# Editing a Nanobody Against a RelE/StbE-Family Toxin: Worked Mutants

The target is a bacterial type II toxin-antitoxin system mRNA interferase toxin of the RelE/StbE family.

Target sequence: MYKLDFTQNGFSSLGSLDKNVAQRILNKLKWLISNADEVRHISLRSNLAGLYKFRIGDWRVIYAIDQSRKILTVHKIGHRKDVYAD

Starting nanobody, the first baseline, numbered sequentially along the chain: QVQLVESGGGLVQAGGSLRLSCAASGFIKSINNAGWYRQAPGKEREFVAAISSTSGSTYYADSVKGRFTISRDNAKNTVYLQMNSLKPEDTAVYYCAVVVLVRGSDSEYYLYWGQGTQVTVSS

Modelled complex:
Amino acid sequence: MYKLDFTQNGFSSLGSLDKNVAQRILNKLKWLISNADEVRHISLRSNLAGLYKFRIGDWRVIYAIDQSRKILTVHKIGHRKDVYAD
Amino acid sequence: QVQLVESGGGLVQAGGSLRLSCAASGFIKSINNAGWYRQAPGKEREFVAAISSTSGSTYYADSVKGRFTISRDNAKNTVYLQMNSLKPEDTAVYYCAVVVLVRGSDSEYYLYWGQGTQVTVSS
């Protein structure tokens, strides 16, 4: 079972969300870490930083995966139109 | 099921120190990432500091680096913010935010917010 972690920007972006949106994203992140070995992780364009994206409706989660340590680290959460502006 | 209790705020002169505490109680399996935010009158809530769940790595907003230190005591499910060299611009309501893995058959993650504690730094 993977552990969930957040970078500074990941935690900051989680804390900026509406309460109900944040909770929905956390529920989906629980599913993602529970299925991380079976899921096809979708990389960002060129995957220059080893980052993946996870879609939750109009929201996007940018994350990294460390398979050897079983850690999924959230780097950013944002609306689809804003998530890449950082 | 889970409650956060913030304490340690108050009035202090510039250059002084305060230590904020945020104690989580209830049916907690573990505390994940935790942090502090602040909101001054007429401004948006801003990130102050966070501590990671797996590594214990700490993160700070540029405005507080070198002056504030976040830490935690997992045995007490408590997060701390040591605030040194306080400035009038640090005046705000400080909120703790904690991602908690709640104890249960299908253990779930929840984001809880404290009620806020006032910090006032006089010049």
């Amino acid at each position: 079972m993977y552990k969930l972690d957040f970078t500074q920007n990941g935690f900051s972006s989680l804390g900026s969300l509406d309460k109900n949106v944040a909770q929905r994203i956390l529920n989906k992140l629980k599913w993602l870490i529970s299925n991380a070995d079976e899921v096809r992780h979708i990389s960002l364009r060129s995957n220059l930083a080893g980052l993946y994206k996870f879609r939750i409706g109009d929201w996007r989660v940018i994350y990294a995966i460390d398979q050897s340590r079983k850690i999924l680290t959230v780097h950013k959460i944002g609306h689809r139109k804003d998530v890449y502006a950082d | 099921q889970v409650q956060l209790v913030e304490s340690g705020g108050g009035l202090v002169q510039a250059g002084g120190s305060l230590r904020l505490s945020c104690a989580a109680s209830g049916f907690i399996k573990s505390i994940n990432n935790a942090g502090w935010y602040r909101q001054a009158p007429g401004k948006e809530r801003e990130f102050v500091a966070a501590i990671s769940s797996t590594s214990g790595s700490t993160y700070y907003a540029d405005s507080v680096k070198g002056r504030f230190t976040i830490s935690r005591d997992n045995a007490k499910n408590t997060v701390y913010l040591q605030m040194n060299s306080l400035k009038p611009e640090d005046t705000a309501v400080y909120y703790c935010a904690v991602v908690v893995l709640v104890r249960g058959s299908d253990s779930e993650y929840y984001l809880y917010w404290g009620q806020g504690t006032q910090v006032t730094v006089s010049s």

Every structure and outcome here is computed, not measured, so real binding may differ.

## 1. Y109T

Y109 sits in CDR3 of the binder. What does replacing it with threonine do?

Result: Y109T is a far poorer predicted binder, so the baseline stays as it was. In the baseline, Y109 lies against target L4, L26, K30 and I33, and its backbone hydrogen-bonds to target Q23. T109 keeps the backbone bond but touches only L26 closely. Threonine is small and has no aromatic ring, which probably leaves much of this patch uncovered. A new hydrogen bond from binder S52 to target D5 doesn't make up for it.

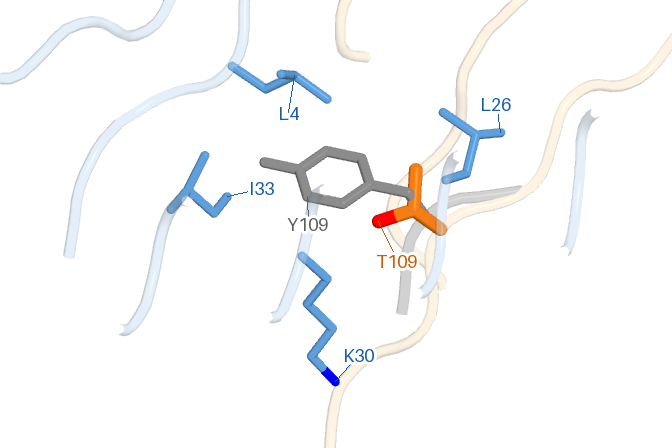
Y109T, with the old side chain gray, the new one orange and target L4, L26, K30 and I33 blue. The close-ups each come from a single predicted structure, whose polar contacts are dashed; the discussion ignores those that don't recur across predictions.

## 2. G35R

G35 is in CDR1 and has no side chain. What happens when it becomes arginine?

Result: Predicted affinity decreases sharply, and G35 is retained. The glycine has only slight contact with target F11. R35 does gain contacts of its own, resting on F11 and hydrogen-bonding to the backbone of target T7. Its neighbours lose some, though: N33 its bond to the backbone of F6, R45 its bond to the backbone of G15, and A50 its contact with F11. A likely reason is that so large a side chain disturbs the residues around it.

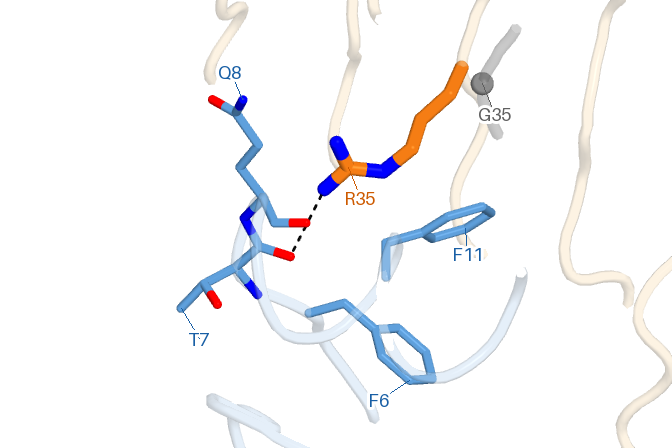
G35R beside target F6, T7, Q8 and F11.

## 3. S55T

S55 is in CDR2. Does adding one methyl group, as threonine, matter?

Result: S55T is predicted to be harmless, ranking about level with the baseline, which is kept. Residue 55 has only a glancing contact with target D5 before and after. Nearby, S53 loses its hydrogen bonds to D5 and to the backbone of L4, while S52 gains one to D5. The level outcome suggests that S53's bonds are not essential, perhaps because S52 can take over part of their role.

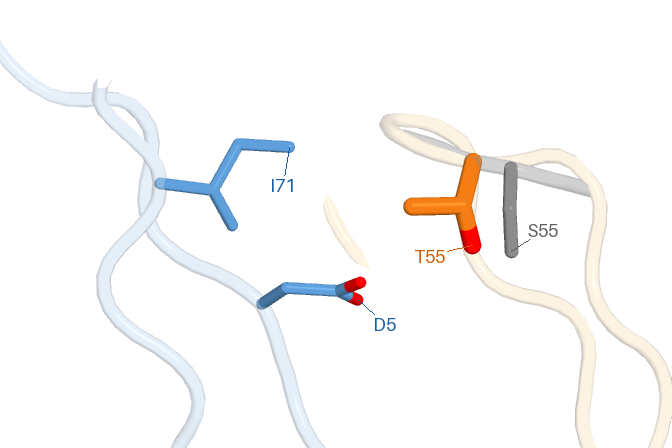
S55T near target D5 and I71.

## 4. S53A + Y109N

This mutant carries two edits, S53A in CDR2 and Y109N in CDR3. How does the pair fare?

Result: The modelled interface deteriorates, and neither edit is adopted. A53 loses the hydrogen bonds that S53 makes to target D5 and the backbone of L4, though S52 gains one to D5. N109 keeps its backbone bond to Q23 and its contact with L4, but no longer covers L26, K30 or I33. Asparagine is smaller and more polar than tyrosine, which may suit this largely greasy patch less well. The pair can't show how much each edit contributes.

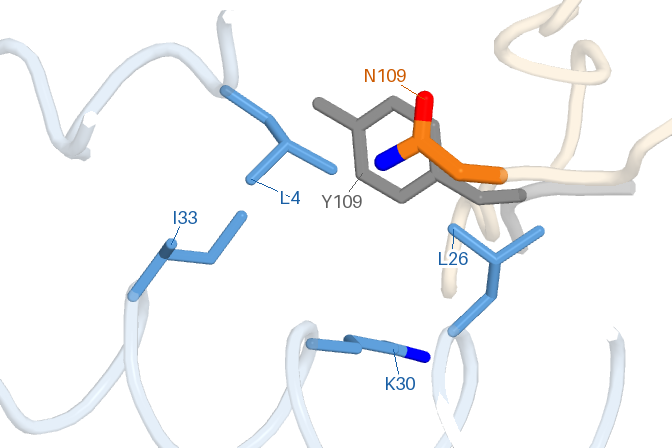
Y109N beside target L4, L26, K30 and I33.

## 5. V99M

V99 is in CDR3. What does a longer hydrophobic side chain, methionine, do here?

Result: V99M is predicted to be very harmful, and valine stays in the baseline. V99 has light contact with target F6, F11, L14 and L26, whereas M99 presses more firmly on F6 and L26. Elsewhere, T54 loses its contact with I71, S107 its backbone hydrogen bond to K30, and Y109 its contact with K30. Greasiness is preserved, so the extra length is the likelier problem.

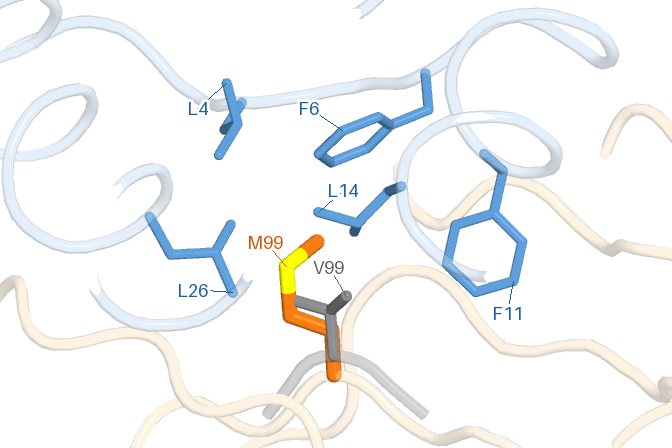
V99M among target L4, F6, F11, L14 and L26.

## 6. Y109E + L111R

Two CDR3 edits come together: Y109E introduces a negative charge and L111R a positive one. What is the effect?

Result: This mutant is a far poorer predicted binder, and the baseline is unchanged. E109 keeps only slight contact with target Q23 and L26, losing the broad contact of Y109. L111 rests on target L14, but R111 finds no lasting partner. Charged side chains probably suit these hydrophobic neighbours poorly, though the two effects can't be separated here.

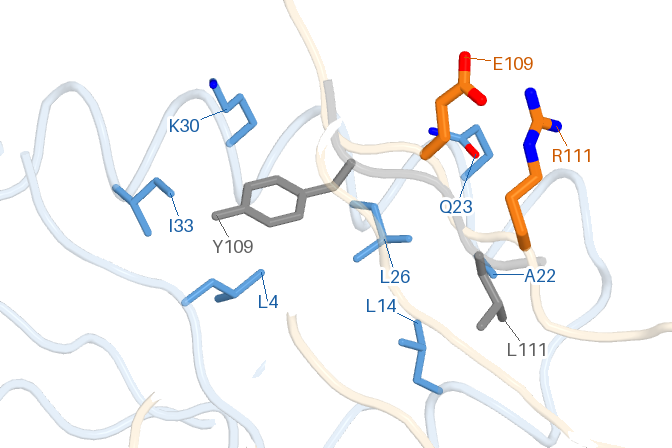
Y109E and L111R with target L4, L14, A22, Q23, L26, K30 and I33.

## 7. T54V + S107P

T54V lies in CDR2 and S107P in CDR3. What do they do as a pair?

Result: The modelled interface improves, and both edits are carried forward into a new baseline. V54 gives up T54's hydrogen bond to target D5 but still lies against K3, D5 and I71. P107 keeps the backbone hydrogen bond to K30. S53 loses its bonds to D5 and the backbone of L4, while S52 gains one to D5, F47 meets F11, and V99 meets F6. Valine's nonpolar surface may suit I71, but the gain can't be assigned to either edit.

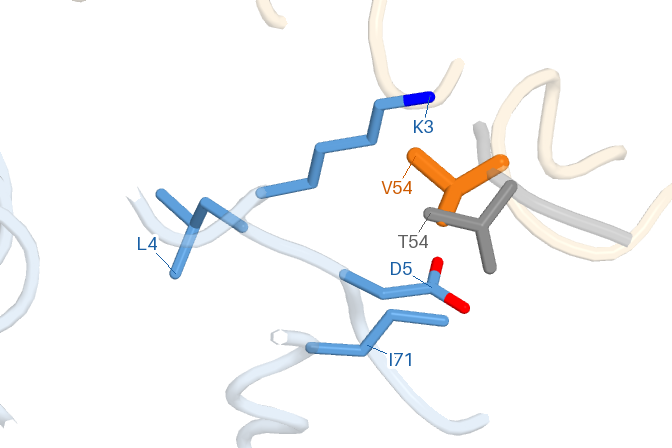
T54V beside target K3, L4, D5 and I71.

## 8. Y109F

Phenylalanine is tyrosine without the hydroxyl. What does that change at position 109?

Result: Predicted affinity is essentially unchanged, and tyrosine remains in the baseline. F109 keeps every contact: target L4, L26, K30 and I33, plus the backbone hydrogen bond to Q23. The hydroxyl therefore seems dispensable, while the aromatic ring appears to do the work.

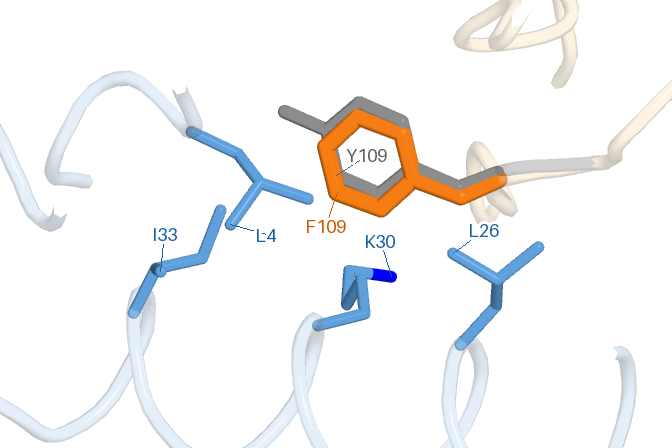
Y109F with target L4, L26, K30 and I33.

## 9. L111P

What if L111, in CDR3, becomes proline?

Result: L111P is predicted to be very harmful, so L111 stays. The leucine's contact with target L14 is replaced by contacts with A22, Q23 and L26. Meanwhile F47 loses F11 and V99 loses F6. Proline is more rigid than leucine and may disturb the loop, but the contacts alone don't settle why the drop is so large.

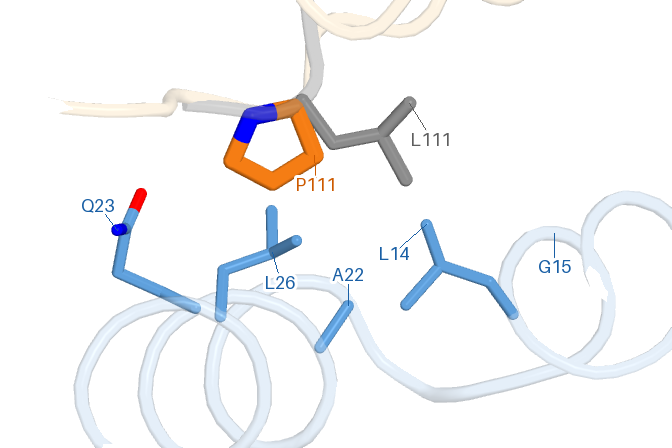
L111P near target L14, G15, A22, Q23 and L26.

## 10. N32Q + Y109E

N32Q, in CDR1, is paired with Y109E, in CDR3. How does the mutant compare?

Result: Predicted affinity falls heavily, and neither edit is kept. Q32 has only slight contact with target L4, where N32 hydrogen-bonds to its backbone. E109 retains the backbone bond to Q23 but none of the tyrosine's side-chain contacts, and V99 loses F6 and F11. A negative charge probably fits poorly beside L4, L26 and I33, although this pair doesn't isolate it.

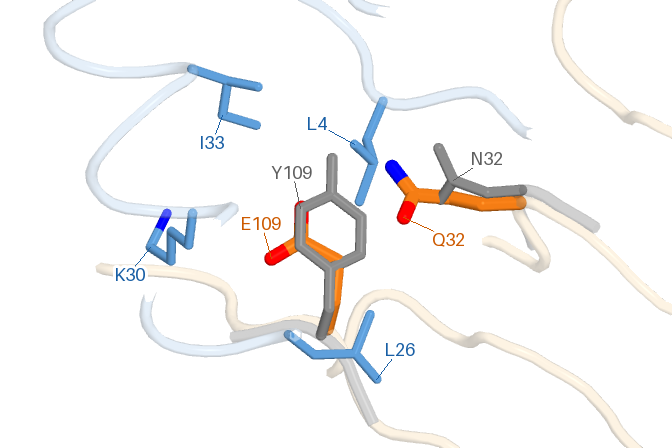
N32Q and Y109E with target L4, L26, K30 and I33.

## 11. N32Q

What does N32Q do on its own?

Result: Alone, N32Q is predicted to be harmless; the baseline keeps asparagine. Q32 still hydrogen-bonds to the backbone of target L4, as might be expected from a side chain with the same amide group. Set beside the previous mutant, this suggests that Y109E accounts for most of the loss there.

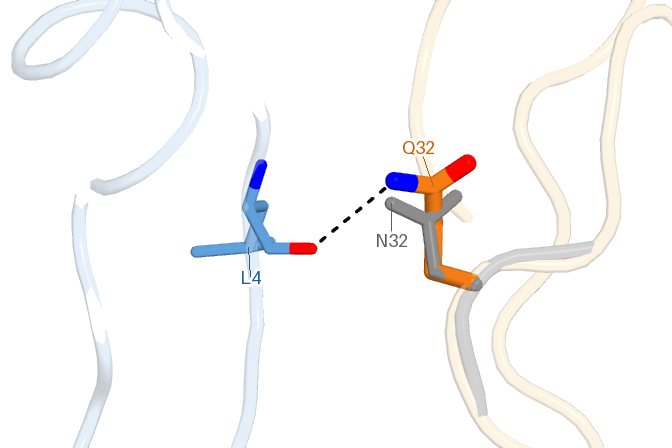
N32Q beside target L4.

## 12. G35L

How does G35, in CDR1, tolerate leucine, which is bulky but uncharged?

Result: G35L is a poorer predicted binder, and glycine is retained. L35 gains contact with target F11, but Y37 loses both its contact with F11 and its hydrogen bond to that residue's backbone. The bond to the backbone of L4 passes from N32 to N33. As with arginine, added bulk at 35 seems to cost more in its surroundings than it earns directly.

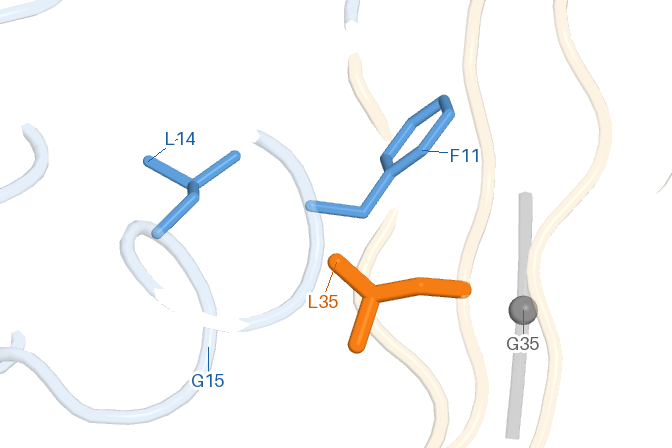
G35L near target F11, L14 and G15.

## 13. N32P

What happens when N32 becomes proline, which has no amide side chain?

Result: The modelled interface improves, and N32P joins the baseline. P32 loses the hydrogen bond to the backbone of target L4, keeping slight contact with L4 and D5. That bond is evidently not needed in the model. The contacts don't explain the gain; a stiffer loop is one possibility.

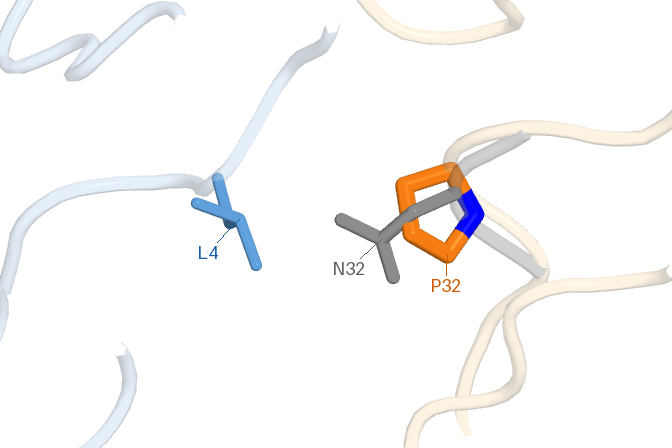
N32P beside target L4.

## 14. S52D + Y59L

Both edits fall in CDR2: S52D adds a negative charge and Y59L removes an aromatic ring. What follows?

Result: The mutant is a far poorer predicted binder, and the baseline stands. S52 hydrogen-bonds to target D5, but D52 places a like charge close to it, which is probably repulsive. L59 trades Y59's contact with T7 for one with N9, keeping Q8. N33 also loses its bond to D5, and Y37 its contact with F11. How the harm divides between the edits is unknown.

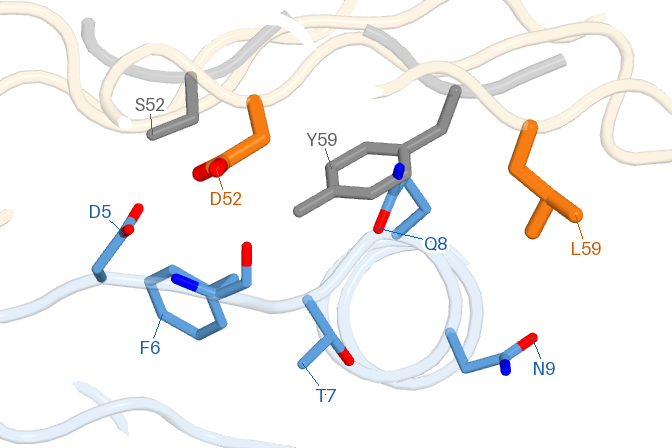
S52D and Y59L with target D5, F6, T7, Q8 and N9.

## 15. V99N + Y109I

In CDR3, V99N brings in a polar side chain and Y109I a branched, nonaromatic one. What is the combined effect?

Result: Predicted affinity decreases, and neither edit is adopted. V99 lies against target F6 and F11, while N99 makes only light contact with F6, L14 and L26. I109 keeps K30 and the backbone bond to Q23 but loses L4, L26 and I33. Asparagine's polarity and isoleucine's lack of a ring may both count against the mutant, in unknown shares.

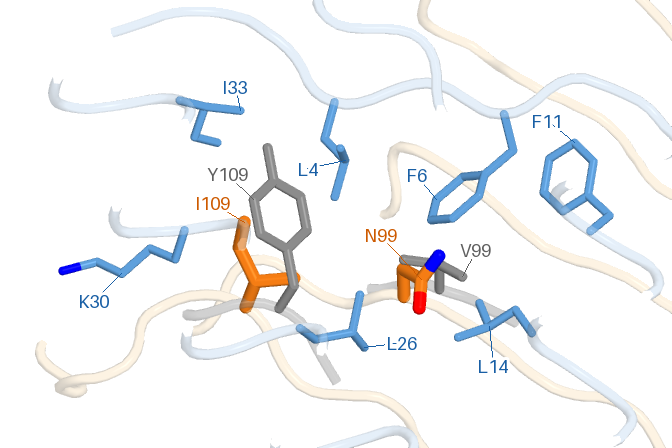
V99N and Y109I among target L4, F6, F11, L14, L26, K30 and I33.

## 16. Y59R

Can arginine stand in for Y59, in CDR2?

Result: Y59R is predicted to be harmful, so tyrosine stays. Y59 lies against target T7 and Q8, and R59 keeps only Q8. Arginine is long but not aromatic, and it appears to cover this spot less well.

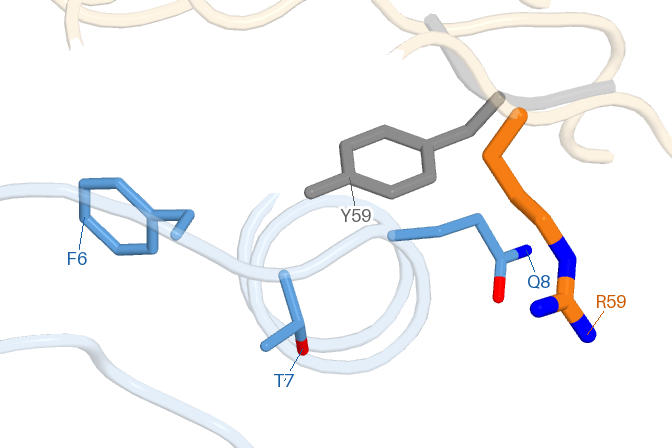
Y59R with target F6, T7 and Q8.

## 17. N33I

N33 is in CDR1. What does swapping its polar side chain for isoleucine do?

Result: N33I is a better predicted binder and enters the baseline. I33 loses the hydrogen bond to target D5 but keeps its contacts with F6 and F11, and Y59 gains a bond to the backbone of F6. A nonpolar side chain probably suits the two phenylalanines better than an amide does.

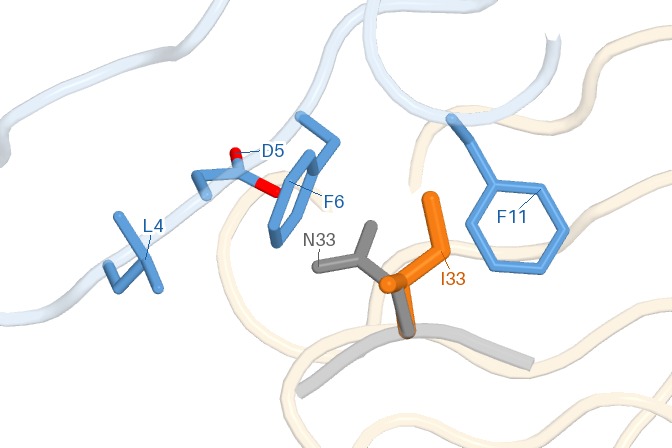
N33I beside target L4, D5, F6 and F11.

## The final design

The overall best carries N32P, N33I, T54V and S107P, and is a far better predicted binder than the starting nanobody.

Final sequence: QVQLVESGGGLVQAGGSLRLSCAASGFIKSIPIAGWYRQAPGKEREFVAAISSVSGSTYYADSVKGRFTISRDNAKNTVYLQMNSLKPEDTAVYYCAVVVLVRGSDPEYYLYWGQGTQVTVSS

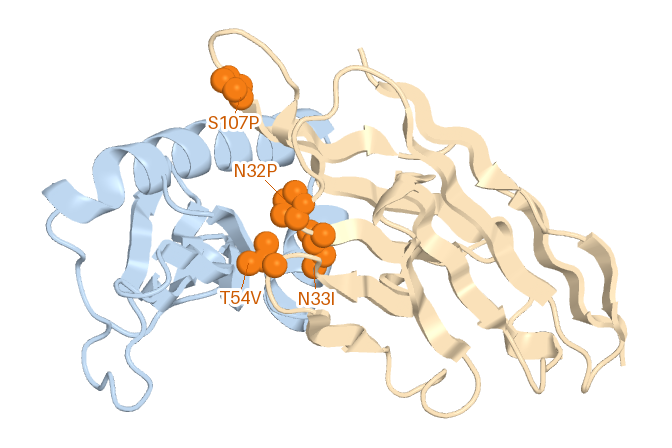
The whole final complex, with the target pale blue, the binder pale orange and the side chains that differ from the start shown as orange spheres.

## What this target wants from a binder

The predictions favor a mostly hydrophobic surface against target L4, F6, F11, L14, L26 and I33. Position 109 matters most clearly: it wants an aromatic ring, and tyrosine and phenylalanine serve equally well. Threonine fails there, and mutants with asparagine, isoleucine or glutamate also do worse, though those came with other edits.

Position 99 favors compact, nonpolar valine; methionine is harmful, and asparagine does poorly in a pair. Position 111 favors leucine over proline, and arginine fares badly there alongside Y109E. Position 33 favors isoleucine near F6 and F11. Position 35 is best left as glycine, since both arginine and leucine weaken the modelled interface.

In CDR2, tyrosine at 59 is preferred to arginine, and probably to leucine. Serine at 52 can bond with D5, whereas a negative charge there is best avoided, with the caution that S52D was only seen beside Y59L. T54V and S107P help as a pair, so neither can be recommended alone with confidence.

Losing a hydrogen bond is not always costly: N32P and N33I each give one up and still improve the prediction. For this target, the better guide is whether a side chain suits its neighbours in size, polarity and charge.